Antibody side chains at the surface of a MafI family immunity protein

The target, a MafI family immunity protein from Enterobacteriaceae (possibly one domain of it): MREGIKTFGARFAGRVNAEKLRFAIEYVDFGESGLAFETICDYIVEEDAPISEEEYRLAVEIFNDYGGKWGGFSIEHMKALIVKEGGSAL

The starting binder, an antibody Fv: VH: EVQLVQSGAEVKKPGASVKVSCKASGYTSTRSYVSWVRQAPGQRLEWMGYIFIRDNVIKYNEKFTGRVTITRDTSASTAYMELSSLRSEDTAVYYCARLDLDEEDGETVIRYYWGQGTLVTVSS VL: DIQMTQSPSSLSASVGDRVTITCRASQDIYDELNWYQQKPGKAPKLLLYYASNLYSGVPSRFSGSGSGTDYTLTISSLQPEDFATYFCQQKFSHPSTFGGGTKVEIK

Modelled complex:
Amino acid sequence: MREGIKTFGARFAGRVNAEKLRFAIEYVDFGESGLAFETICDYIVEEDAPISEEEYRLAVEIFNDYGGKWGGFSIEHMKALIVKEGGSAL
Amino acid sequence: EVQLVQSGAEVKKPGASVKVSCKASGYTSTRSYVSWVRQAPGQRLEWMGYIFIRDNVIKYNEKFTGRVTITRDTSASTAYMELSSLRSEDTAVYYCARLDLDEEDGETVIRYYWGQGTLVTVSS
Amino acid sequence: DIQMTQSPSSLSASVGDRVTITCRASQDIYDELNWYQQKPGKAPKLLLYYASNLYSGVPSRFSGSGSGTDYTLTISSLQPEDFATYFCQQKFSHPSTFGGGTKVEIK
């Protein structure tokens, strides 16, 4: 779970401000992984980062591990950020 | 070294609103999460929501959605919580709590600060 | 919501006693649990974060253990200043939730 959030967040280096991303990821080591995940997703939405369908599915999996009960609409808005072939920042 | 000072106690009638302030003193960072938590007499603590100060990102406990509003004034180093449509069961001490990451001797450390609490009494 | 069941609700102890307080979560919270001390009329003080990490300035007689759904706060030798109420809080899932508290009273 915790390594999955760090790995998920790290994928967005170059698409999301790196200092903001590192700041959010660091919370995982202090037992604040839910806060870290929410903040990473909020940054993805705020910065209109393009994401892959795989990245969206991974975010949904993590969201469901937290019981699907986090405030706001970041996961819903992330669906609109999915790009097809040729739009990925991989 | 950060201290959180909350506004004073309030007495309200049912149906009114209350706005509680939480001012940070000392070195201030906008990269703070400020949570609001309440404690009714003899009851457990109850998390109401948080704000990430720098980006004005706000999340609420769904129990309070529609009645609670969390805001900030970064120029005054102050966060606010407003609770509307007050009921007698909203009588509680309301706390702000600040969560920061800091650096100490080259290592990242976590900082937790709590305000002194604000008693809100709702009575007819 | 994740329910936190704390036990006992109160206990009586003498200075020097070993005190053990438990919290049980309704689901795995992956060690993302904080312990707090609260005295009457005062805000909570953080004792431990991430189940077992001692917060800065907290005496080493406080320790935490457990995993999964079951977590324990231990005070190895109770001191006069330790008579207070103790709460756990899960930080894993929103909304964050607290245990009902354990009041530690002088015997």

The site was mostly helical, with exposed hydrophobic residues (F23, Y27, F30, L35) among charged ones (K20, E32, E38, D42). Binder positions are marked heavy-chain or light-chain and numbered sequentially along each chain; residues without a chain label belong to the target. Every structure and binding outcome here was computed, and none was measured. Each trial mutated the best design so far, called the parent.

Trial 1. Heavy-chain L to R at position 101 came with light-chain Y to T at position 30 and E to V at position 32. The leucine had lain against F23, E26, Y27 and F30, the tyrosine had touched M1 and R2, and the glutamate had hydrogen-bonded to S33. Predicted affinity worsened sharply, and the parent stayed. No reliable pose emerged, so the new contacts were unknown. Putting charge on an aromatic patch and removing hydrogen bonds were both plausible costs.

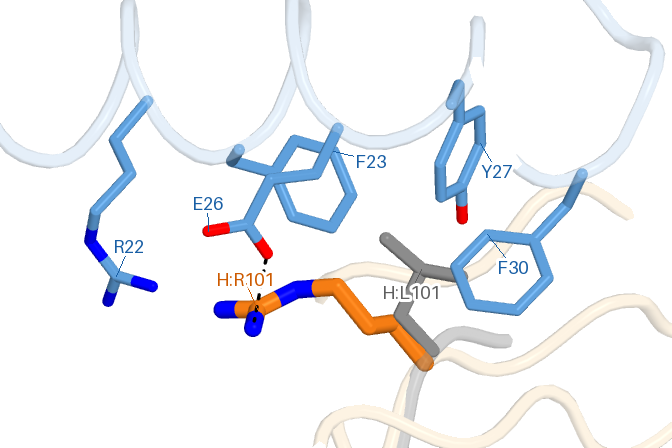
Heavy-chain L to R at position 101 near F23, Y27 and F30, with the old side chain gray, the new one orange and target residues blue. Here and below, any dashes link polar atoms that lie close in one sampled model; the description keeps to bonds found in a majority of the models.

Trial 2. The heavy-chain mutations were F to W at position 52, V to I at position 57 and L to I at position 99. The old residues had, respectively, contacted F23, grazed D42, and rested on Y27 and E32. Interaction with the target was predicted to be favoured, and all three were carried forward. The tryptophan spread over F23, Y27, L35 and T39, hydrogen-bonding to T39. Heavy-chain I57 reached D42 and Y43, and heavy-chain I99 made a backbone hydrogen bond to Y27. Fuller coverage of the helices may have helped, though no mutation was isolated.

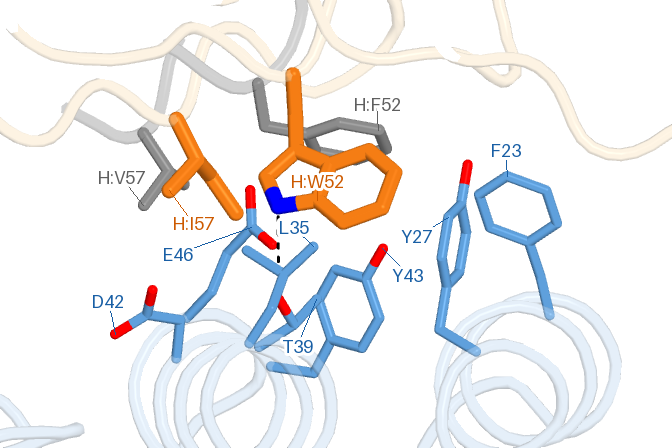
Heavy-chain F to W at position 52 and V to I at position 57, with F23, Y27, L35, D42 and Y43.

Trial 3. The only mutation was light-chain H to R at position 94, in CDR-L3, where the histidine had leaned on K69 and W70. Against the parent, modelled binding was judged better, and the arginine was kept. It retained the W70 contact and formed a salt bridge with E38. Its long, positively charged side chain probably suited a spot between an aromatic ring and a carboxylate.

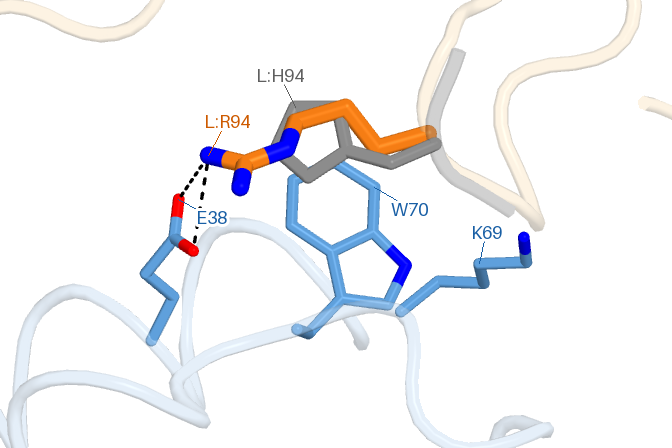
Light-chain H to R at position 94, with E38, K69 and W70.

Trial 4. Heavy-chain S to V at position 32 and R to W at position 54 accompanied light-chain E to N at position 32. The serine had brushed F23 and Y27, the arginine had paired with E19, and the glutamate had met G31 and S33. Predicted binding was worse than the parent's, and the variant was dropped. The valine found no lasting partner, the tryptophan met K20, F23 and Y43, and the asparagine still bonded to S33. Heavy-chain R31 lost its links to E26 and Y27, a possible cost that could not be traced to one mutation.

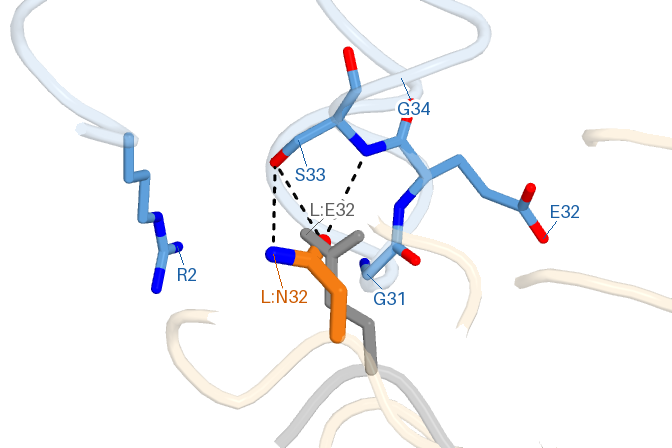
Light-chain E to N at position 32, with G31, E32 and S33 of the target.

Trial 5. Heavy-chain R to V at position 31 was combined with light-chain Y to W at position 30 and Y to Q at position 50. The arginine had engaged F23, E26 and Y27; light-chain Y30 had touched M1, and light-chain Y50 had covered D29, F30 and G31. Computed affinity worsened, leaving the parent in place. The tryptophan contacted M1 and R2, but the valine kept only F23 and the glutamine only G31. The lost E26 salt bridge and reduced cover over F30 were likely contributors.

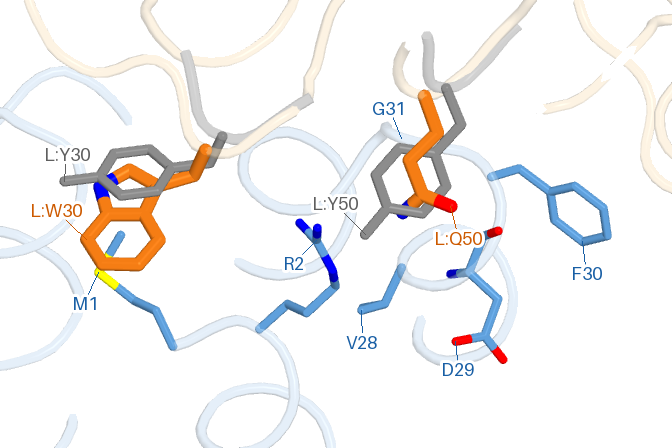
Light-chain Y to Q at position 50 and Y to W at position 30, with M1, R2, D29, F30 and G31.

Trial 6. Heavy-chain W to F at position 52 was paired with light-chain Y to S at position 30. The tryptophan had spanned F23, Y27, L35 and T39, and the tyrosine had touched M1. Interaction was predicted to be essentially unaffected, and the parent was retained. The phenylalanine held only F23, and the serine had no stable contact. Heavy-chain Y33 took up F23 and a hydrogen bond to T39, perhaps compensating. This cautioned against crediting the tryptophan alone for trial 2.

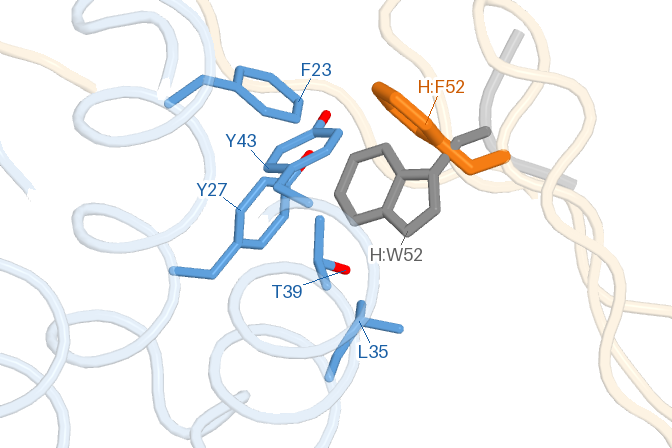
Heavy-chain W to F at position 52, with F23, Y27, L35 and T39.

Trial 7. Heavy-chain Y to K at position 50 joined light-chain Y to N at position 50 and S to H at position 93. The heavy-chain tyrosine had contacted L35 and hydrogen-bonded to E38, the light-chain tyrosine had covered D29 to G31, and the serine had skimmed K69 and W70. Modelled binding was judged far worse, so none was kept. The lysine paired with E32, the asparagine bonded to R2 and the D29 backbone, and the histidine bonded to the Y66 backbone. These polar gains apparently did not replace the tyrosine rings.

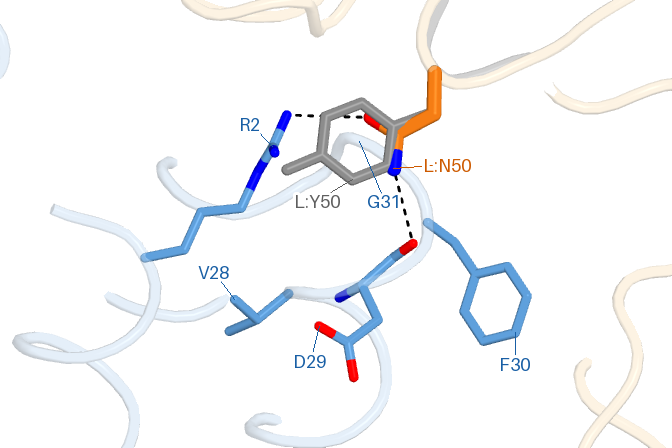
Light-chain Y to N at position 50, with R2, D29, F30 and G31.

Trial 8. Light-chain R to Y at position 94 replaced the residue that had paired with E38 and rested against W70. Predicted binding fell far below the parent's, and the arginine stayed. The tyrosine lay against G34 and L35 instead, and heavy-chain Y50 also lost its hydrogen bond to E38. As in trial 3, a positive charge reaching E38 seemed to serve better here than a ring.

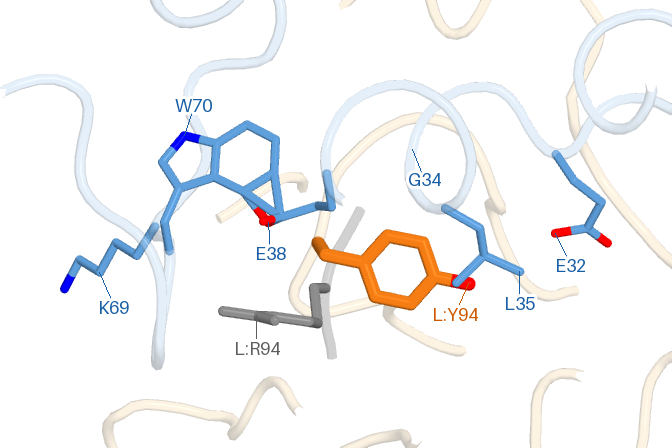
Light-chain R to Y at position 94, with G34, L35, E38 and W70.

Trial 9. Heavy-chain T to E at position 108 came with light-chain Y to N at position 49, a framework site. Both old residues had contacted F30. Predicted affinity worsened greatly, and the pair was discarded. The glutamate still touched F30 but sat near the like charge of E26, while the asparagine traded side-chain packing for a hydrogen bond to the F30 backbone. Repulsion, lost aromatic contact or both could have been responsible.

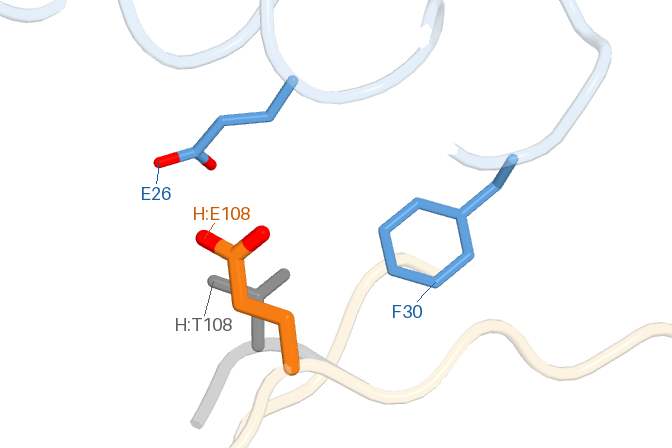
Heavy-chain T to E at position 108, with E26 and F30.

Trial 10. Heavy-chain W to F at position 52 was combined with light-chain K to G at position 91 and F to Y at position 92. The tryptophan had spanned F23, Y27, L35 and T39, the lysine had paired with E32, and the phenylalanine had met M1, Y66 and W70. Interaction was predicted to be strongly disfavoured, and the parent stood. Heavy-chain F52 only grazed Y43, both light-chain residues made backbone bonds to G34, and the tyrosine added D65. Since trial 6 had tolerated heavy-chain F52, suspicion fell on the light-chain changes, especially the lost E32 salt bridge.

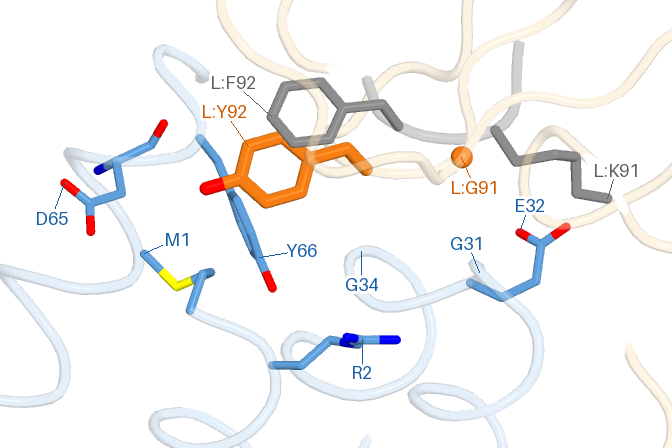
Light-chain F to Y at position 92 and K to G at position 91, with E32, G34, D65 and Y66.

Trial 11. Heavy-chain T to H at position 108 accompanied light-chain E to S at position 32 and Y to A at position 50. The threonine had touched F30, the glutamate had bonded to S33, and the tyrosine had covered D29 to G31. Computed binding was judged far worse than the parent's, and nothing was carried forward. The histidine gained hydrogen bonds to R22 and E26, but the serine and alanine scarcely reached the target. Shortening both probably left the region from D29 to S33 poorly supported.

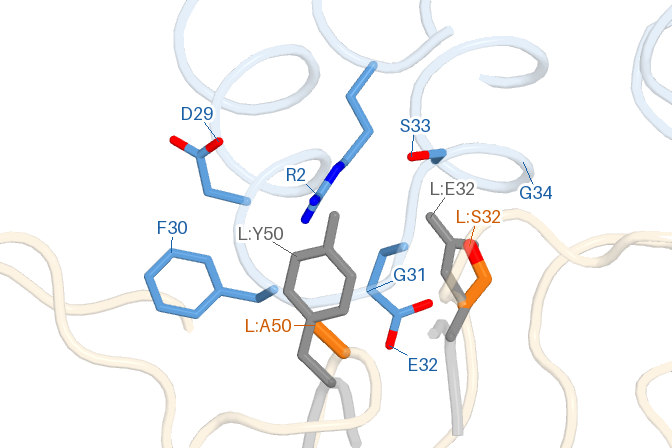
Light-chain Y to A at position 50 and E to S at position 32, with D29, F30, G31 and S33.

Trial 12. Heavy-chain R to L at position 54 was paired with light-chain Y to R at position 30. The arginine had formed a salt bridge with E19, and the tyrosine had touched M1. Predicted binding was better than the parent's, and both mutations were kept. The leucine settled against K20 and F23. The new arginine made a salt bridge and a hydrogen bond with D65, and its backbone bonded to R2. Compact packing by F23 and charge pairing at D65 could each have contributed.

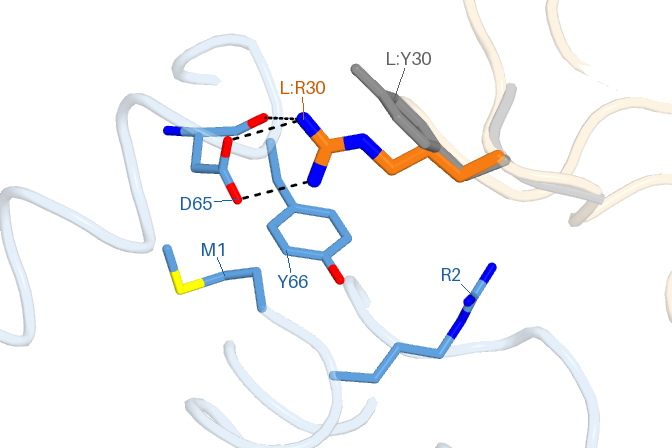
Light-chain Y to R at position 30, with M1, R2, D65 and Y66.

Trial 13. The heavy-chain mutations were Y to D at position 50 and Y to I at position 112. The first tyrosine had contacted L35 and hydrogen-bonded to E38; the second had hydrogen-bonded to E32. Modelled affinity worsened, and the parent remained. The aspartate made only glancing contact with L35, and the isoleucine had no consistent partner. Neither could stand in for a hydroxyl donating to a glutamate, which likely mattered.

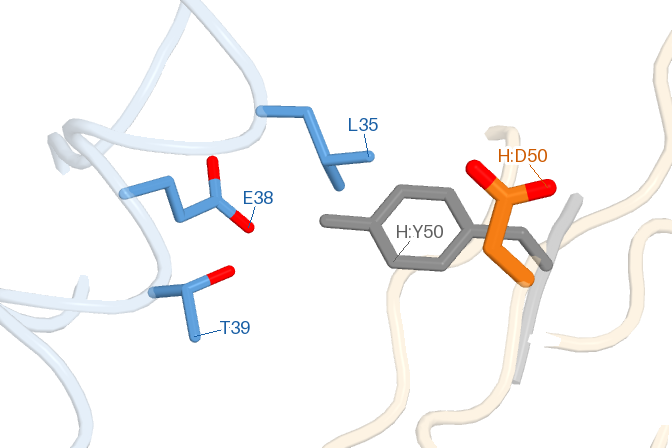
Heavy-chain Y to D at position 50, with L35, E38 and T39.

Trial 14. Heavy-chain Y to A at position 33 and I to L at position 99 came with light-chain R to H at position 94. The tyrosine had contacted Y27 and L35 and bonded to E32, the isoleucine's backbone had bonded to Y27, and the arginine had engaged E38 and W70. Interaction was predicted to be heavily disfavoured, so the variant was set aside. The leucine kept the backbone bond and added packing, but the alanine hardly reached Y27 or L35, and the histidine returned to K69 and W70. Undoing trial 3 probably hurt, and removing the tyrosine ring may have compounded it.

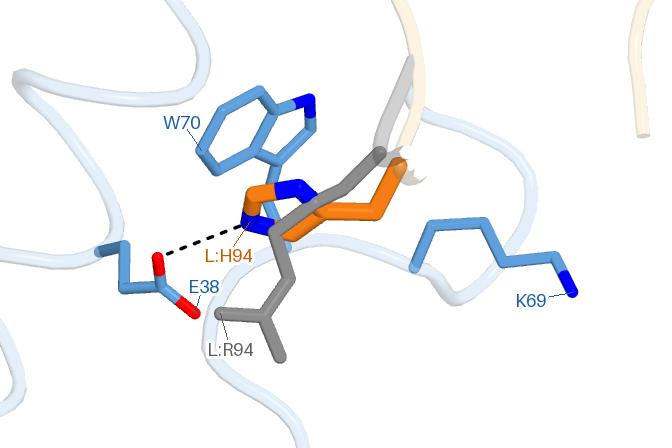
Light-chain R to H at position 94, with E38, K69 and W70.

Trial 15. Heavy-chain T to A at position 108 joined light-chain Y to K at position 50. The threonine had touched F30, and the tyrosine had covered R2 and D29 to G31, hydrogen-bonding to R2. Predicted binding was judged worse, and the parent was kept. The alanine still touched F30, whereas the lysine retained only F30 and G31. Losing the ring's broad contact was the likelier cost, although the mutations were not separated.

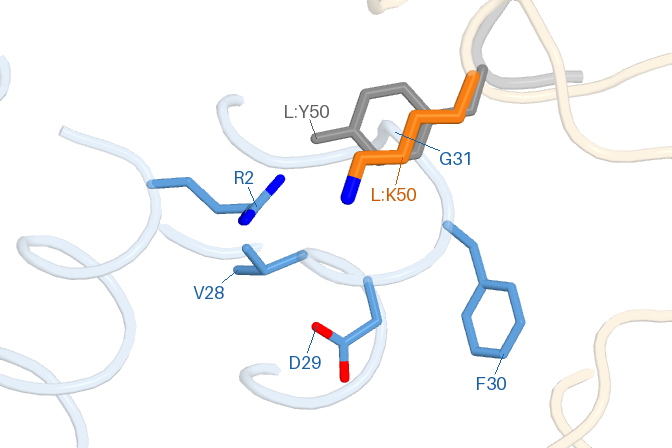
Light-chain Y to K at position 50, with R2, D29, F30 and G31.

Trial 16. The single mutation was heavy-chain Y to R at position 50, where the tyrosine had contacted L35 and hydrogen-bonded to E38. Computed binding was worse than the parent's, and the tyrosine stayed. The arginine kept L35 and formed a salt bridge with E38, but heavy-chain Y33 lost E32 and heavy-chain W52 lost A24. With lysine and aspartate also appearing in poorer variants, this position seemed to prefer a neutral aromatic residue, whatever charge pairing was available.

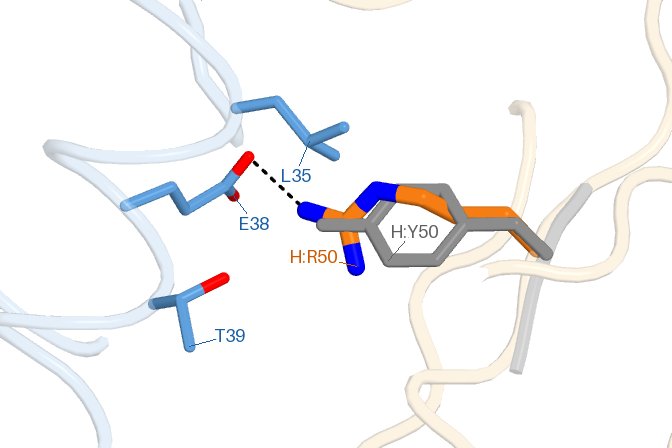
Heavy-chain Y to R at position 50, with L35, E38 and T39.

The best design came from trial 12 and was predicted to bind far better than the start, with a confidently modelled interface. It had gained heavy-chain W52, L54, I57 and I99 and light-chain R30 and R94.

Its sequence: VH: EVQLVQSGAEVKKPGASVKVSCKASGYTSTRSYVSWVRQAPGQRLEWMGYIWILDNIIKYNEKFTGRVTITRDTSASTAYMELSSLRSEDTAVYYCARIDLDEEDGETVIRYYWGQGTLVTVSS VL: DIQMTQSPSSLSASVGDRVTITCRASQDIRDELNWYQQKPGKAPKLLLYYASNLYSGVPSRFSGSGSGTDYTLTISSLQPEDFATYFCQQKFSRPSTFGGGTKVEIK

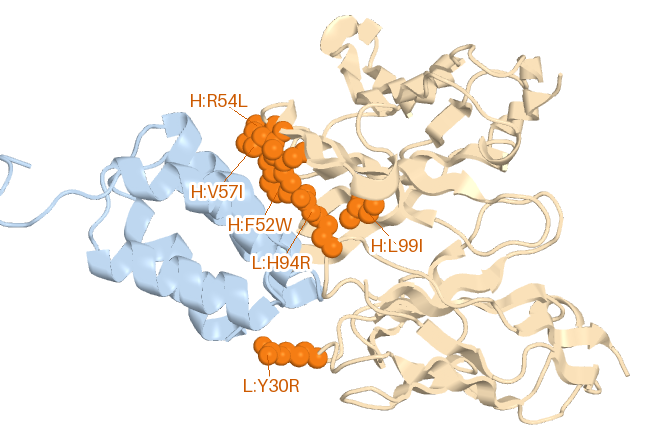
The whole final complex, with the target pale blue, the binder pale orange and side chains that differ from the start as orange spheres.

The predictions favoured aromatic and aliphatic cover for the target's hydrophobic face. Heavy-chain Y33, Y50, W52 and L54 shared F23, Y27 and L35, with phenylalanine tolerated at position 52 in one setting, and heavy-chain I57 reached Y43. Heavy-chain L101, T108 and I110 and light-chain Y49 and Y50 surrounded F30.

Around that face, they favoured well-placed polar partners: light-chain R94 for E38, light-chain K91 and the hydroxyls of heavy-chain Y33 and Y112 for E32, heavy-chain R31 for E26, light-chain R30 for D65, and light-chain E32 for S33. Single mutations directly supported only arginine at light-chain 94 and tyrosine at heavy-chain 50; the other preferences rested on contacts and grouped changes.

The predictions argued against replacing either position 50 tyrosine with a small, polar or charged residue, removing the positive charges at light-chain 91 and 94, shortening light-chain E32, or adding charge at heavy-chain 101 or an acid at heavy-chain 108. A new salt bridge or hydrogen bond was no guarantee of better predicted binding, particularly when it cost a well-seated ring.